# Side-chain changes in a nanobody against an SRPBCC family protein

A site that mixes hydrophobic side chains, charged groups and exposed backbone asks a binder to cover nonpolar surface without stranding polar atoms. The helices and loops of an SRPBCC family protein from a Chloroflexota bacterium posed this problem for a nanobody.

Target sequence: MTKTKFDHITVQNDIHIHASPKSALATLSSPREYPLFLPSQISDFFPSGDGFSCKLSLPLLTETFSLTRTASDNFPVQYTATDQSRLRTLSWELTPESEREIHVRLVITIKKPRGILKTILEPLVLPVHLTQMARDTLWGLKQLLEN

Starting nanobody: QVQLVESGGGLVQAGGSLRLSCAASGNIFKISLMGWYRQTPGSQRELVATITRKKKGKAGNTNYVDSVKGRFTISGDNAKNTVYLQMSSLKPEDTAVYYCNLLSRESPNGPFFYYWGQGTQVTVSS

Predicted starting complex, target first:
């Protein structure tokens, strides 16, 4: 199914990490390692094959989602929804700065809401919470990879 | 070498309670995942509960399979490298061998490994 930009909200955040590209790739490609760095807004983690399922808990967006990793041995590391949740993709981009210095970008796409009231209310509330979730996720990853 | 030792299993009547403990020893990475799985004969191990073990002073995230939510509580004591599973309102279907599990690395930037304890039997009679 082809997604269009009019249907989706894209959230991205970046962080600088003192770690190797290889260790970042290993962690981000391994669903079983995600509970080590995911923030509290994401709970009920269950790994399954090349993917995982979780519960997302944000104001105006509480849902269970399931993702599977696309087949790739390198960056970008991409996960795509396997269910009908609003969370559609989760992608990691990496720019190596040196052997032990990387810049990591997290990109998340989420379907826009259905219903007139949510369409009006969500732009006032949800982007702040999605951005904070993305920031907290990147901070968790930084703590995991640097320590 | 990392070792996990479970304790606290036993026989209990339905509606009763048990507290499982798992002590981890060896070189354990300061950010790790500990938890409990259970297994009945003829079935695969299933996840029961996990807790993220994080830096001192930070609360770890917990996770529970639906069938135990509200009845089981996982907690940790980072000073003792120990996690606990408080099991309440036990049912006969909770009867299983309970295994402690650790996901950790042995060196910085090294791979993560699963480590398992030997298991402790929990039997809930009706």
């Amino acid at each position: 199914m082809t997604k269009t930009k009019f249907d989706h909200i894209t959230v991205q955040n970046d962080i600088h990490i003192h770690a190797s590209p290889k260790s970042a790739l290993a962690t981000l490609s391994s669903p079983r390692e995600y509970p080590l760095f995911l923030p509290s807004q994401i709970s009920d983690f269950f790994p399954s094959g090349d993917g995982f399922s979780c519960k997302l808990s944000l104001p105006l967006l509480t849902e269970t989602f399931s993702l599977t990793r696309t087949a790739s041995d390198n960056f970008p590391v991409q996960y795509t929804a396997t269910d009908q949740s609003r969370l559609r993709t989760l992608s990691w981009e990496l720019t190596p700065e040196s052997e032990r210095e990387i810049h990591v970008r997290l990109v998340i796409t989420i379907k826009k809401p259905r219903g007139i009231l949510k369409t009006i209310l969500e732009p006032l509330v949800l982007p702040v919470h999605l951005t904070q979730m993305a920031r907290d996720t990147l901070w968790g990853l930084k703590q995991l990879l640097e320590n | 070498q990392v070792q996990l030792v479970e304790s606290g299993g036993g026989l209990v009547q339905a509606g009763g309670s048990l507290r499982l403990s798992c002590a981890a020893s060896g070189n354990i990475f300061k950010i790790s995942l500990m938890g409990w799985y259970r297994q009945t004969p003829g079935s695969q191990r299933e996840l029961v509960a996990t807790i993220t073990r994080k830096k001192k002073g930070k609360a770890g995230n917990t996770n529970y399979v639906d069938s135990v939510k509200g009845r089981f509580t996982i907690s940790g004591d980072n000073a003792k490298n120990t996690v606990y599973l408080q099991m309440s309102s036990l049912k006969p279907e909770d009867t299983a061998v309970y295994y402690c599990n650790l996901l950790s690395r042995e060196s910085p930037n090294g791979p993560f490994f699963y480590y398992w304890g030997q298991g402790t039997q929990v039997t809930v009679s009706s």

All structures and binding effects were computed rather than measured, and may be mistaken. Numbering runs sequentially along each chain, not by an antibody scheme. Each trial changed the incumbent, the best design up to that point.

## 1. I31E + N109H

The binder's Ile31 (CDR1) rested against target Leu36, Gln143 and Leu144, while its Asn109 (CDR3) grazed target Ser23 and Leu145. Predicted binding dropped sharply. No reliable pose emerged; a carboxylate between leucines was plausibly costly, though neither change was tested alone.

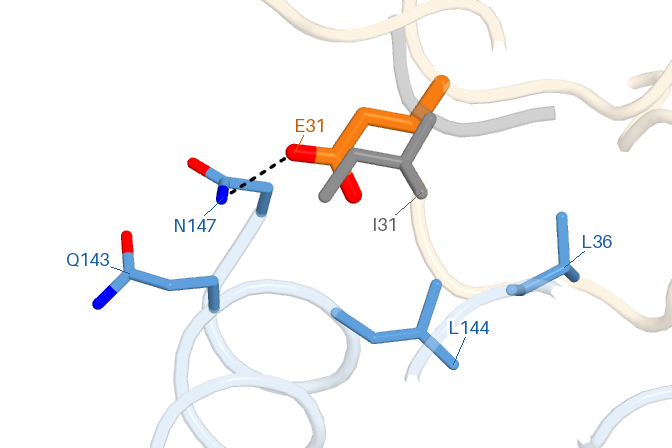
I31E is shown with the old side chain gray, the new one orange, and target Leu36, Gln143 and Leu144 blue. Only one of the repeated predictions is pictured each time, with dashes for its possible hydrogen bonds; the text goes by what most predictions agree on, which may be fewer bonds.

## 2. F29T + F112R

The binder's Phe29 (CDR1) lay against target Asn147; its Phe112 (CDR3) contacted target Glu33 and Leu36 and made a backbone hydrogen bond to Arg32. Association was expected to weaken greatly. The variant could not be placed confidently, perhaps because both aromatic contacts were gone.

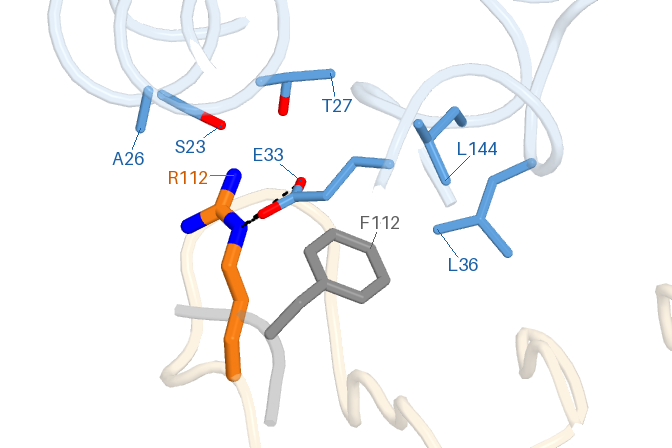
F112R is shown near target Glu33, Leu36 and Leu144.

## 3. I31V + F112W

These changes shortened the binder's Ile31 and enlarged its Phe112, both of which touched target Leu36. Predicted affinity was severely compromised. No dependable pose was found, suggesting that shape mattered as well as hydrophobicity at one or both positions.

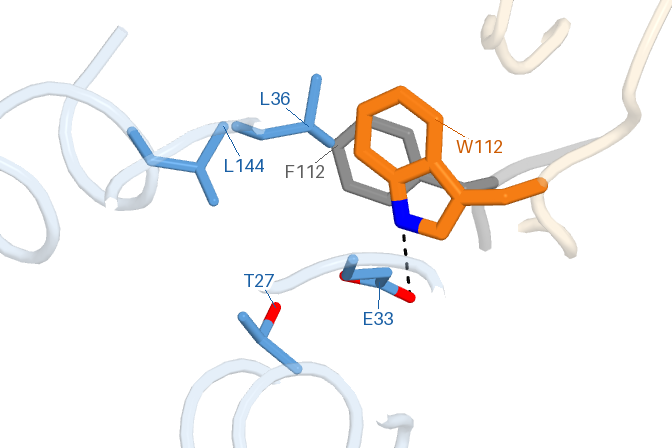
F112W is shown with target Thr27, Glu33, Leu36 and Leu144.

## 4. L33I + T52Y

Both binder residues met target Pro35, Leu33 (CDR1) by packing and Thr52 (CDR2) by hydrogen bonding to its backbone. A large impairment of modelled binding followed. The binding geometry was unresolved; tyrosine may have been too bulky, or isoleucine's branching unsuitable.

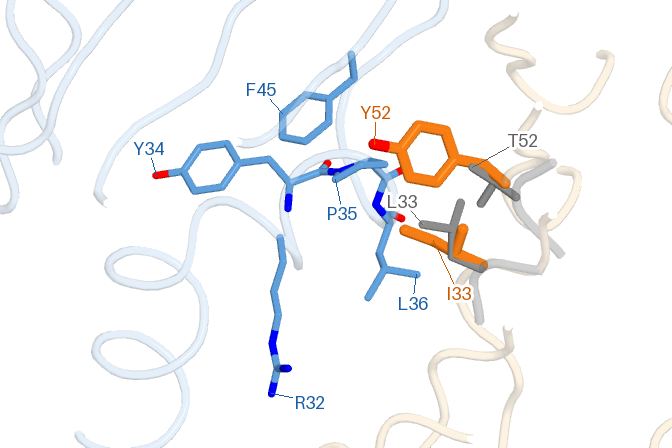
L33I + T52Y is overlaid on the earlier pose near target Pro35 and Leu36.

## 5. S32I + K55Y

The binder's Ser32 (CDR1) brushed target Leu36, and its Lys55 (CDR2) had no persistent partner. The pair strongly disfavored predicted binding. No convincing complex resulted, possibly because position 32 had little room.

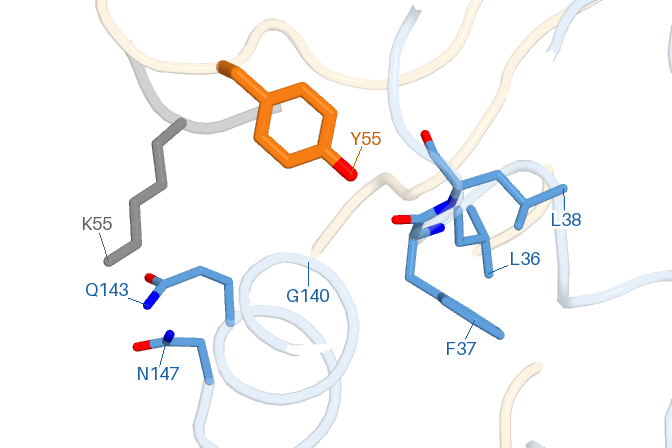
K55Y is overlaid on the earlier pose near target Phe37, Gln143 and Asn147.

## 6. S32N

The binder's Ser32, at the edge of target Leu36, was changed alone. Computed binding fell steeply. The pose became uncertain, which so light a contact did not explain. Both asparagine and isoleucine exceed serine in size, so a small residue may have preserved the loop's shape.

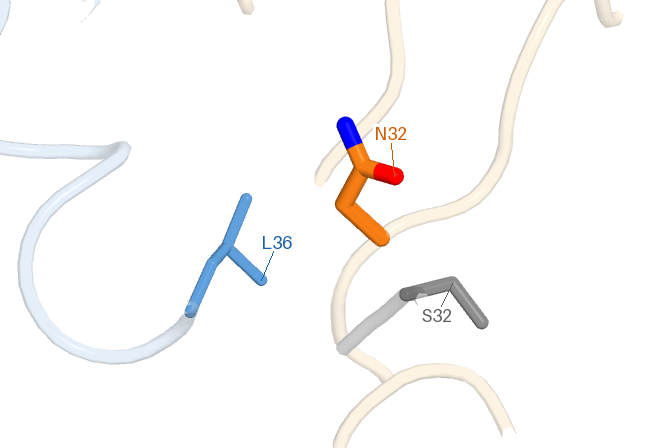
S32N is shown beside target Leu36.

## 7. T52A

This change removed the hydroxyl of binder Thr52, which hydrogen-bonded to the backbone of target Pro35. Binding was expected to persist about unchanged, and the incumbent stayed. Alanine only grazed Pro35, suggesting that the bond contributed little net stability.

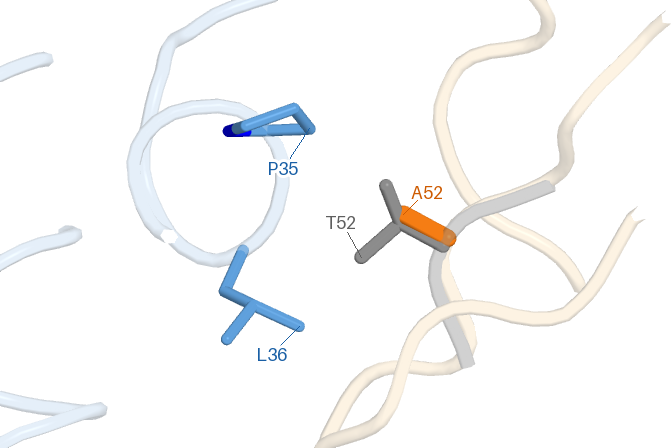
T52A is shown with target Pro35 and Leu36.

## 8. F29I + Y114S

The binder's Phe29 leaned on target Asn147, and its Tyr114 (CDR3) on target Arg32. Modelled affinity was heavily compromised. No trustworthy pose remained, and the loss of either ring could have been responsible.

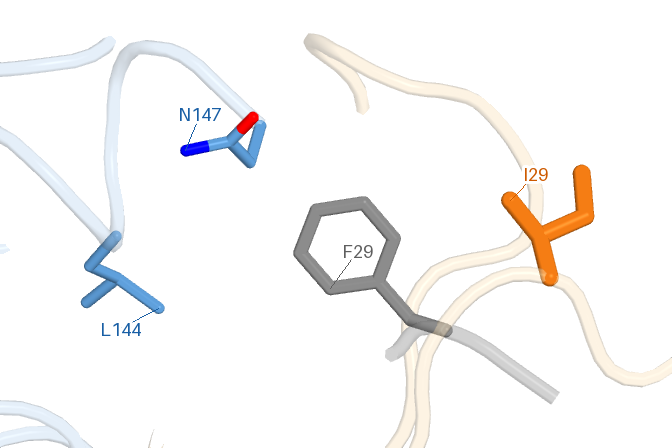
F29I is overlaid on the earlier pose beside target Leu144 and Asn147.

## 9. I31N + K55A

The binder's Ile31 sat against target Leu36, Gln143 and Leu144, whereas its Lys55 made no lasting contact. Severe impairment was predicted, with no reliable pose. Every Ile31 replacement had fared badly, consistent with a closely fitted hydrophobic contact, but each had accompanied another change.

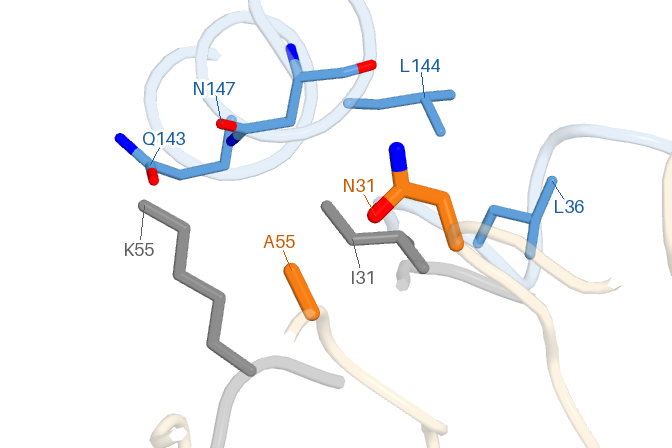
I31N + K55A is shown with target Leu36, Gln143 and Leu144.

## 10. Y114D

Aspartate replaced binder Tyr114, which lay against target Arg32. The change favored predicted binding and was carried forward. Asp114 formed a salt bridge with Arg32, which also gained a hydrogen bond from binder Asn101 and lost the one to the backbone of binder Phe112. Charge pairing, unavailable to tyrosine or the earlier serine, probably explained the gain.

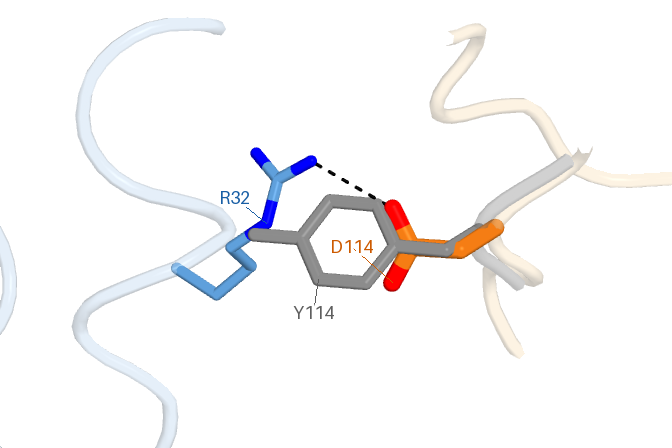
Y114D is shown beside target Arg32.

## 11. F29L + L33I

In the new incumbent, Phe29 skimmed target Leu144 and Asn147, and binder Leu33 covered target Pro35. Predicted binding dropped sharply. Leu29 had no stable contact, while Ile33 reached target Pro35 and Leu36. New contacts appeared elsewhere, but binder Lys30 and Ile31 lost their packing against target Asn147 and Leu144, respectively, suggesting an unfavorable shift of CDR1.

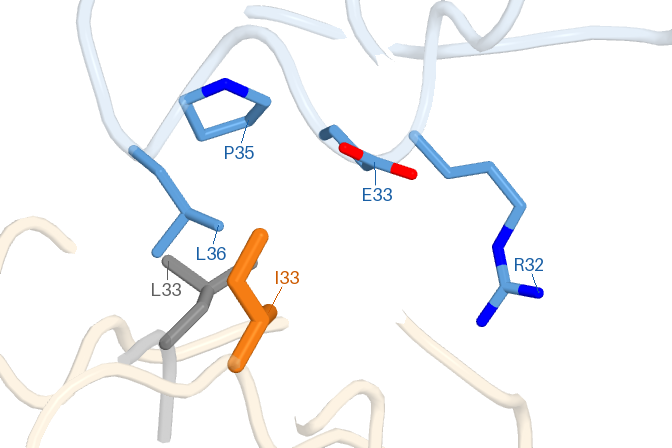
L33I is shown with target Pro35 and Leu36.

## 12. F112L

The binder's Phe112 now spanned target Glu33, Leu36 and Leu144. With leucine there, association was expected to weaken. Leu112 kept the first two contacts but lost Leu144, so the ring's reach probably mattered. Size alone might not suffice, given the earlier paired trials with tryptophan and arginine.

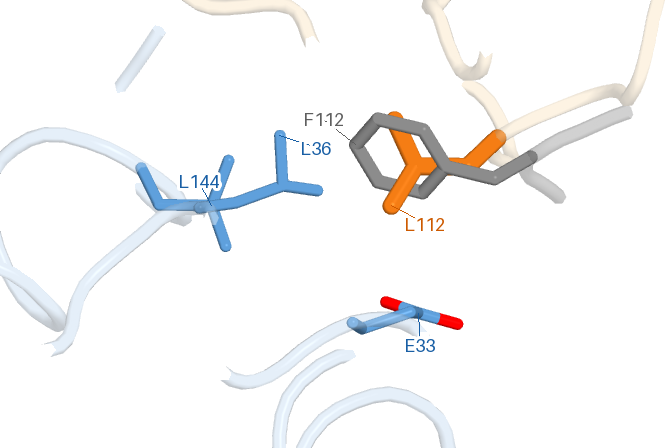
F112L is shown with target Glu33, Leu36 and Leu144.

## 13. K54G + N101Q

The binder's Lys54 (CDR2) lacked a regular partner, while its Asn101 (CDR3) hydrogen-bonded to target Arg32. Computed affinity was severely compromised. Without a dependable pose the cause stayed unclear: glutamine may have overshot the arginine, or glycine loosened CDR2.

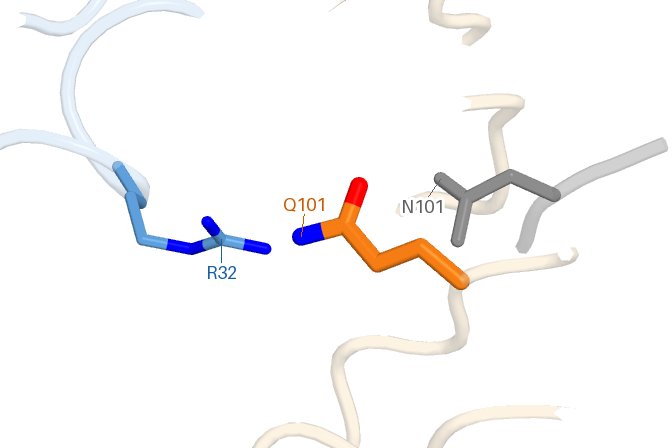
N101Q is shown beside target Arg32.

## 14. K54R + F113Q

Neither binder Lys54 nor Phe113 (CDR3) consistently touched the target. Enhanced binding was predicted, and both changes entered the incumbent. Arg54 just reached target Leu36 and Gln113 remained unengaged, so the contacts did not explain the gain.

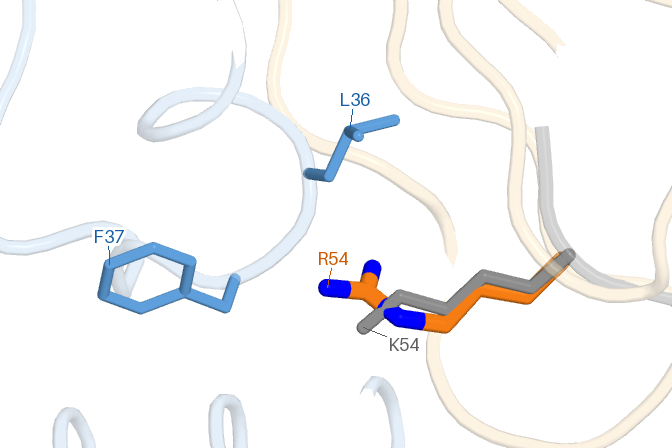
K54R is shown with target Leu36 and Phe37.

## 15. K30Q + K58Y

The incumbent's Lys30 (CDR1) hydrogen-bonded to the backbone of target Gln143 and Glu146; its Lys58 (CDR2) had no sustained contact. The changes disfavored modelled binding. Neither new residue held the target, and binder Asn61 lost contacts with target Pro39 and Ser40, despite gains elsewhere. Losing a cation near the carbonyls at the end of a target helix was a plausible cause.

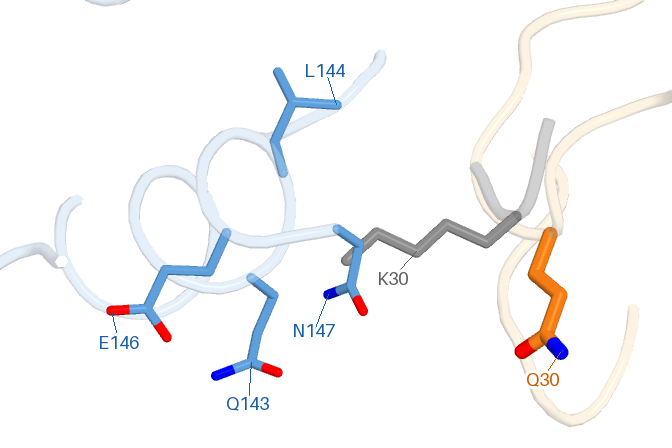
K30Q is shown with target Gln143, Leu144 and Glu146.

## 16. L103E + D114Q

The binder's Leu103 (CDR3) nestled against target Arg32, Glu33 and Leu36, while its Asp114 paired with Arg32. Association was predicted to weaken. Glu103 took over the salt bridge, Gln114 only brushed Arg32, and binder Arg105 gained polar contacts, including a salt bridge to target Glu33. These apparently did not repay the lost leucine packing and the separation of binder Phe112 from target Leu144.

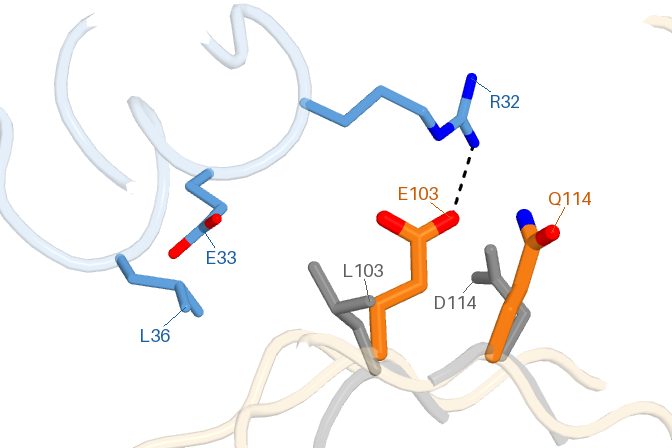
L103E + D114Q is shown with target Arg32, Glu33 and Leu36.

## 17. K30R + N109D

The binder's Lys30 bonded to the backbone of target Gln143 and Glu146, and its Asn109 lightly touched target Arg100. Predicted binding rose, and both changes were kept. Arg30 added a hydrogen bond to the backbone of target Leu144, and Asp109 formed a salt bridge with Arg100, although binder Asn61 lost its bond to target Pro39. Arginine's extra donors, the new charge pair, or both could have helped.

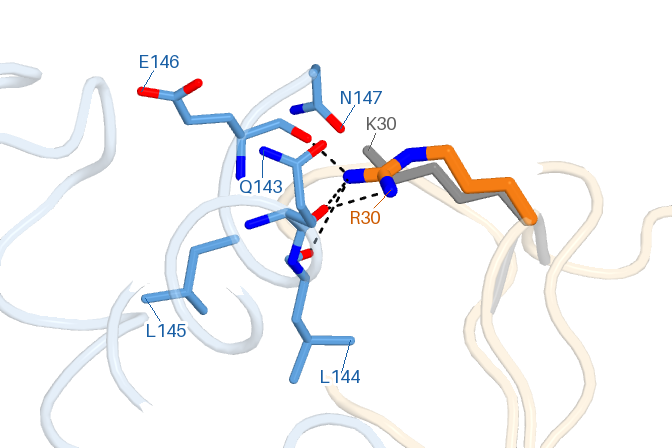
K30R is shown with target Gln143, Leu144 and Glu146.

## The final design and what the target favored

The best design came from trial 17 and carried K30R + K54R + N109D + F113Q + Y114D. Its predicted binding was far better than that of the start, and its interface was modelled confidently.

Final nanobody: QVQLVESGGGLVQAGGSLRLSCAASGNIFRISLMGWYRQTPGSQRELVATITRRKKGKAGNTNYVDSVKGRFTISGDNAKNTVYLQMSSLKPEDTAVYYCNLLSRESPDGPFQDYWGQGTQVTVSS

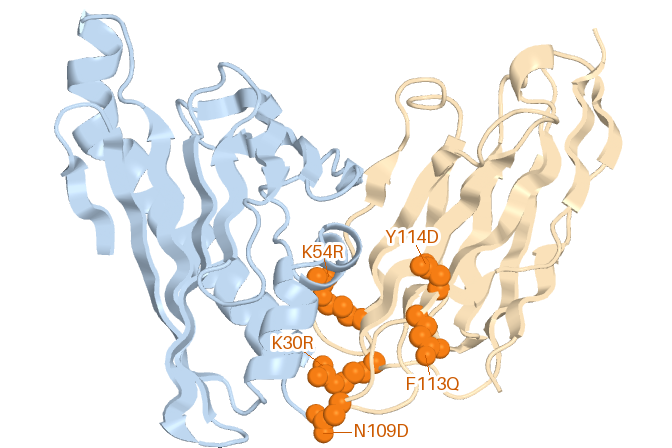
The final complex is shown with the target pale blue, the binder pale orange, and side chains differing from the start as orange spheres.

The predictions favored a hydrophobic center of binder Ile31, Leu33, Leu103 and Phe112 over target Pro35, Leu36 and Leu144, although only Phe112 was tested alone. Around it they favored complementary polar groups: binder Asp114 and Asn101 for target Arg32, an acid at binder position 109 for target Arg100, and a cationic donor at binder position 30 for the backbone of target Gln143, Leu144 and Glu146. Of these, only Asp114 had its benefit isolated. The binder's framework residues Leu47, Asn61, Asn63 and Lys69 engaged the target between Leu38 and Phe46 but were never varied.

Binder position 52 tolerated alanine. The predictions argued against enlarging Ser32 or trimming Phe112 and, on paired evidence only, against replacing Phe29 or putting polar or differently shaped side chains into the binder's hydrophobic center.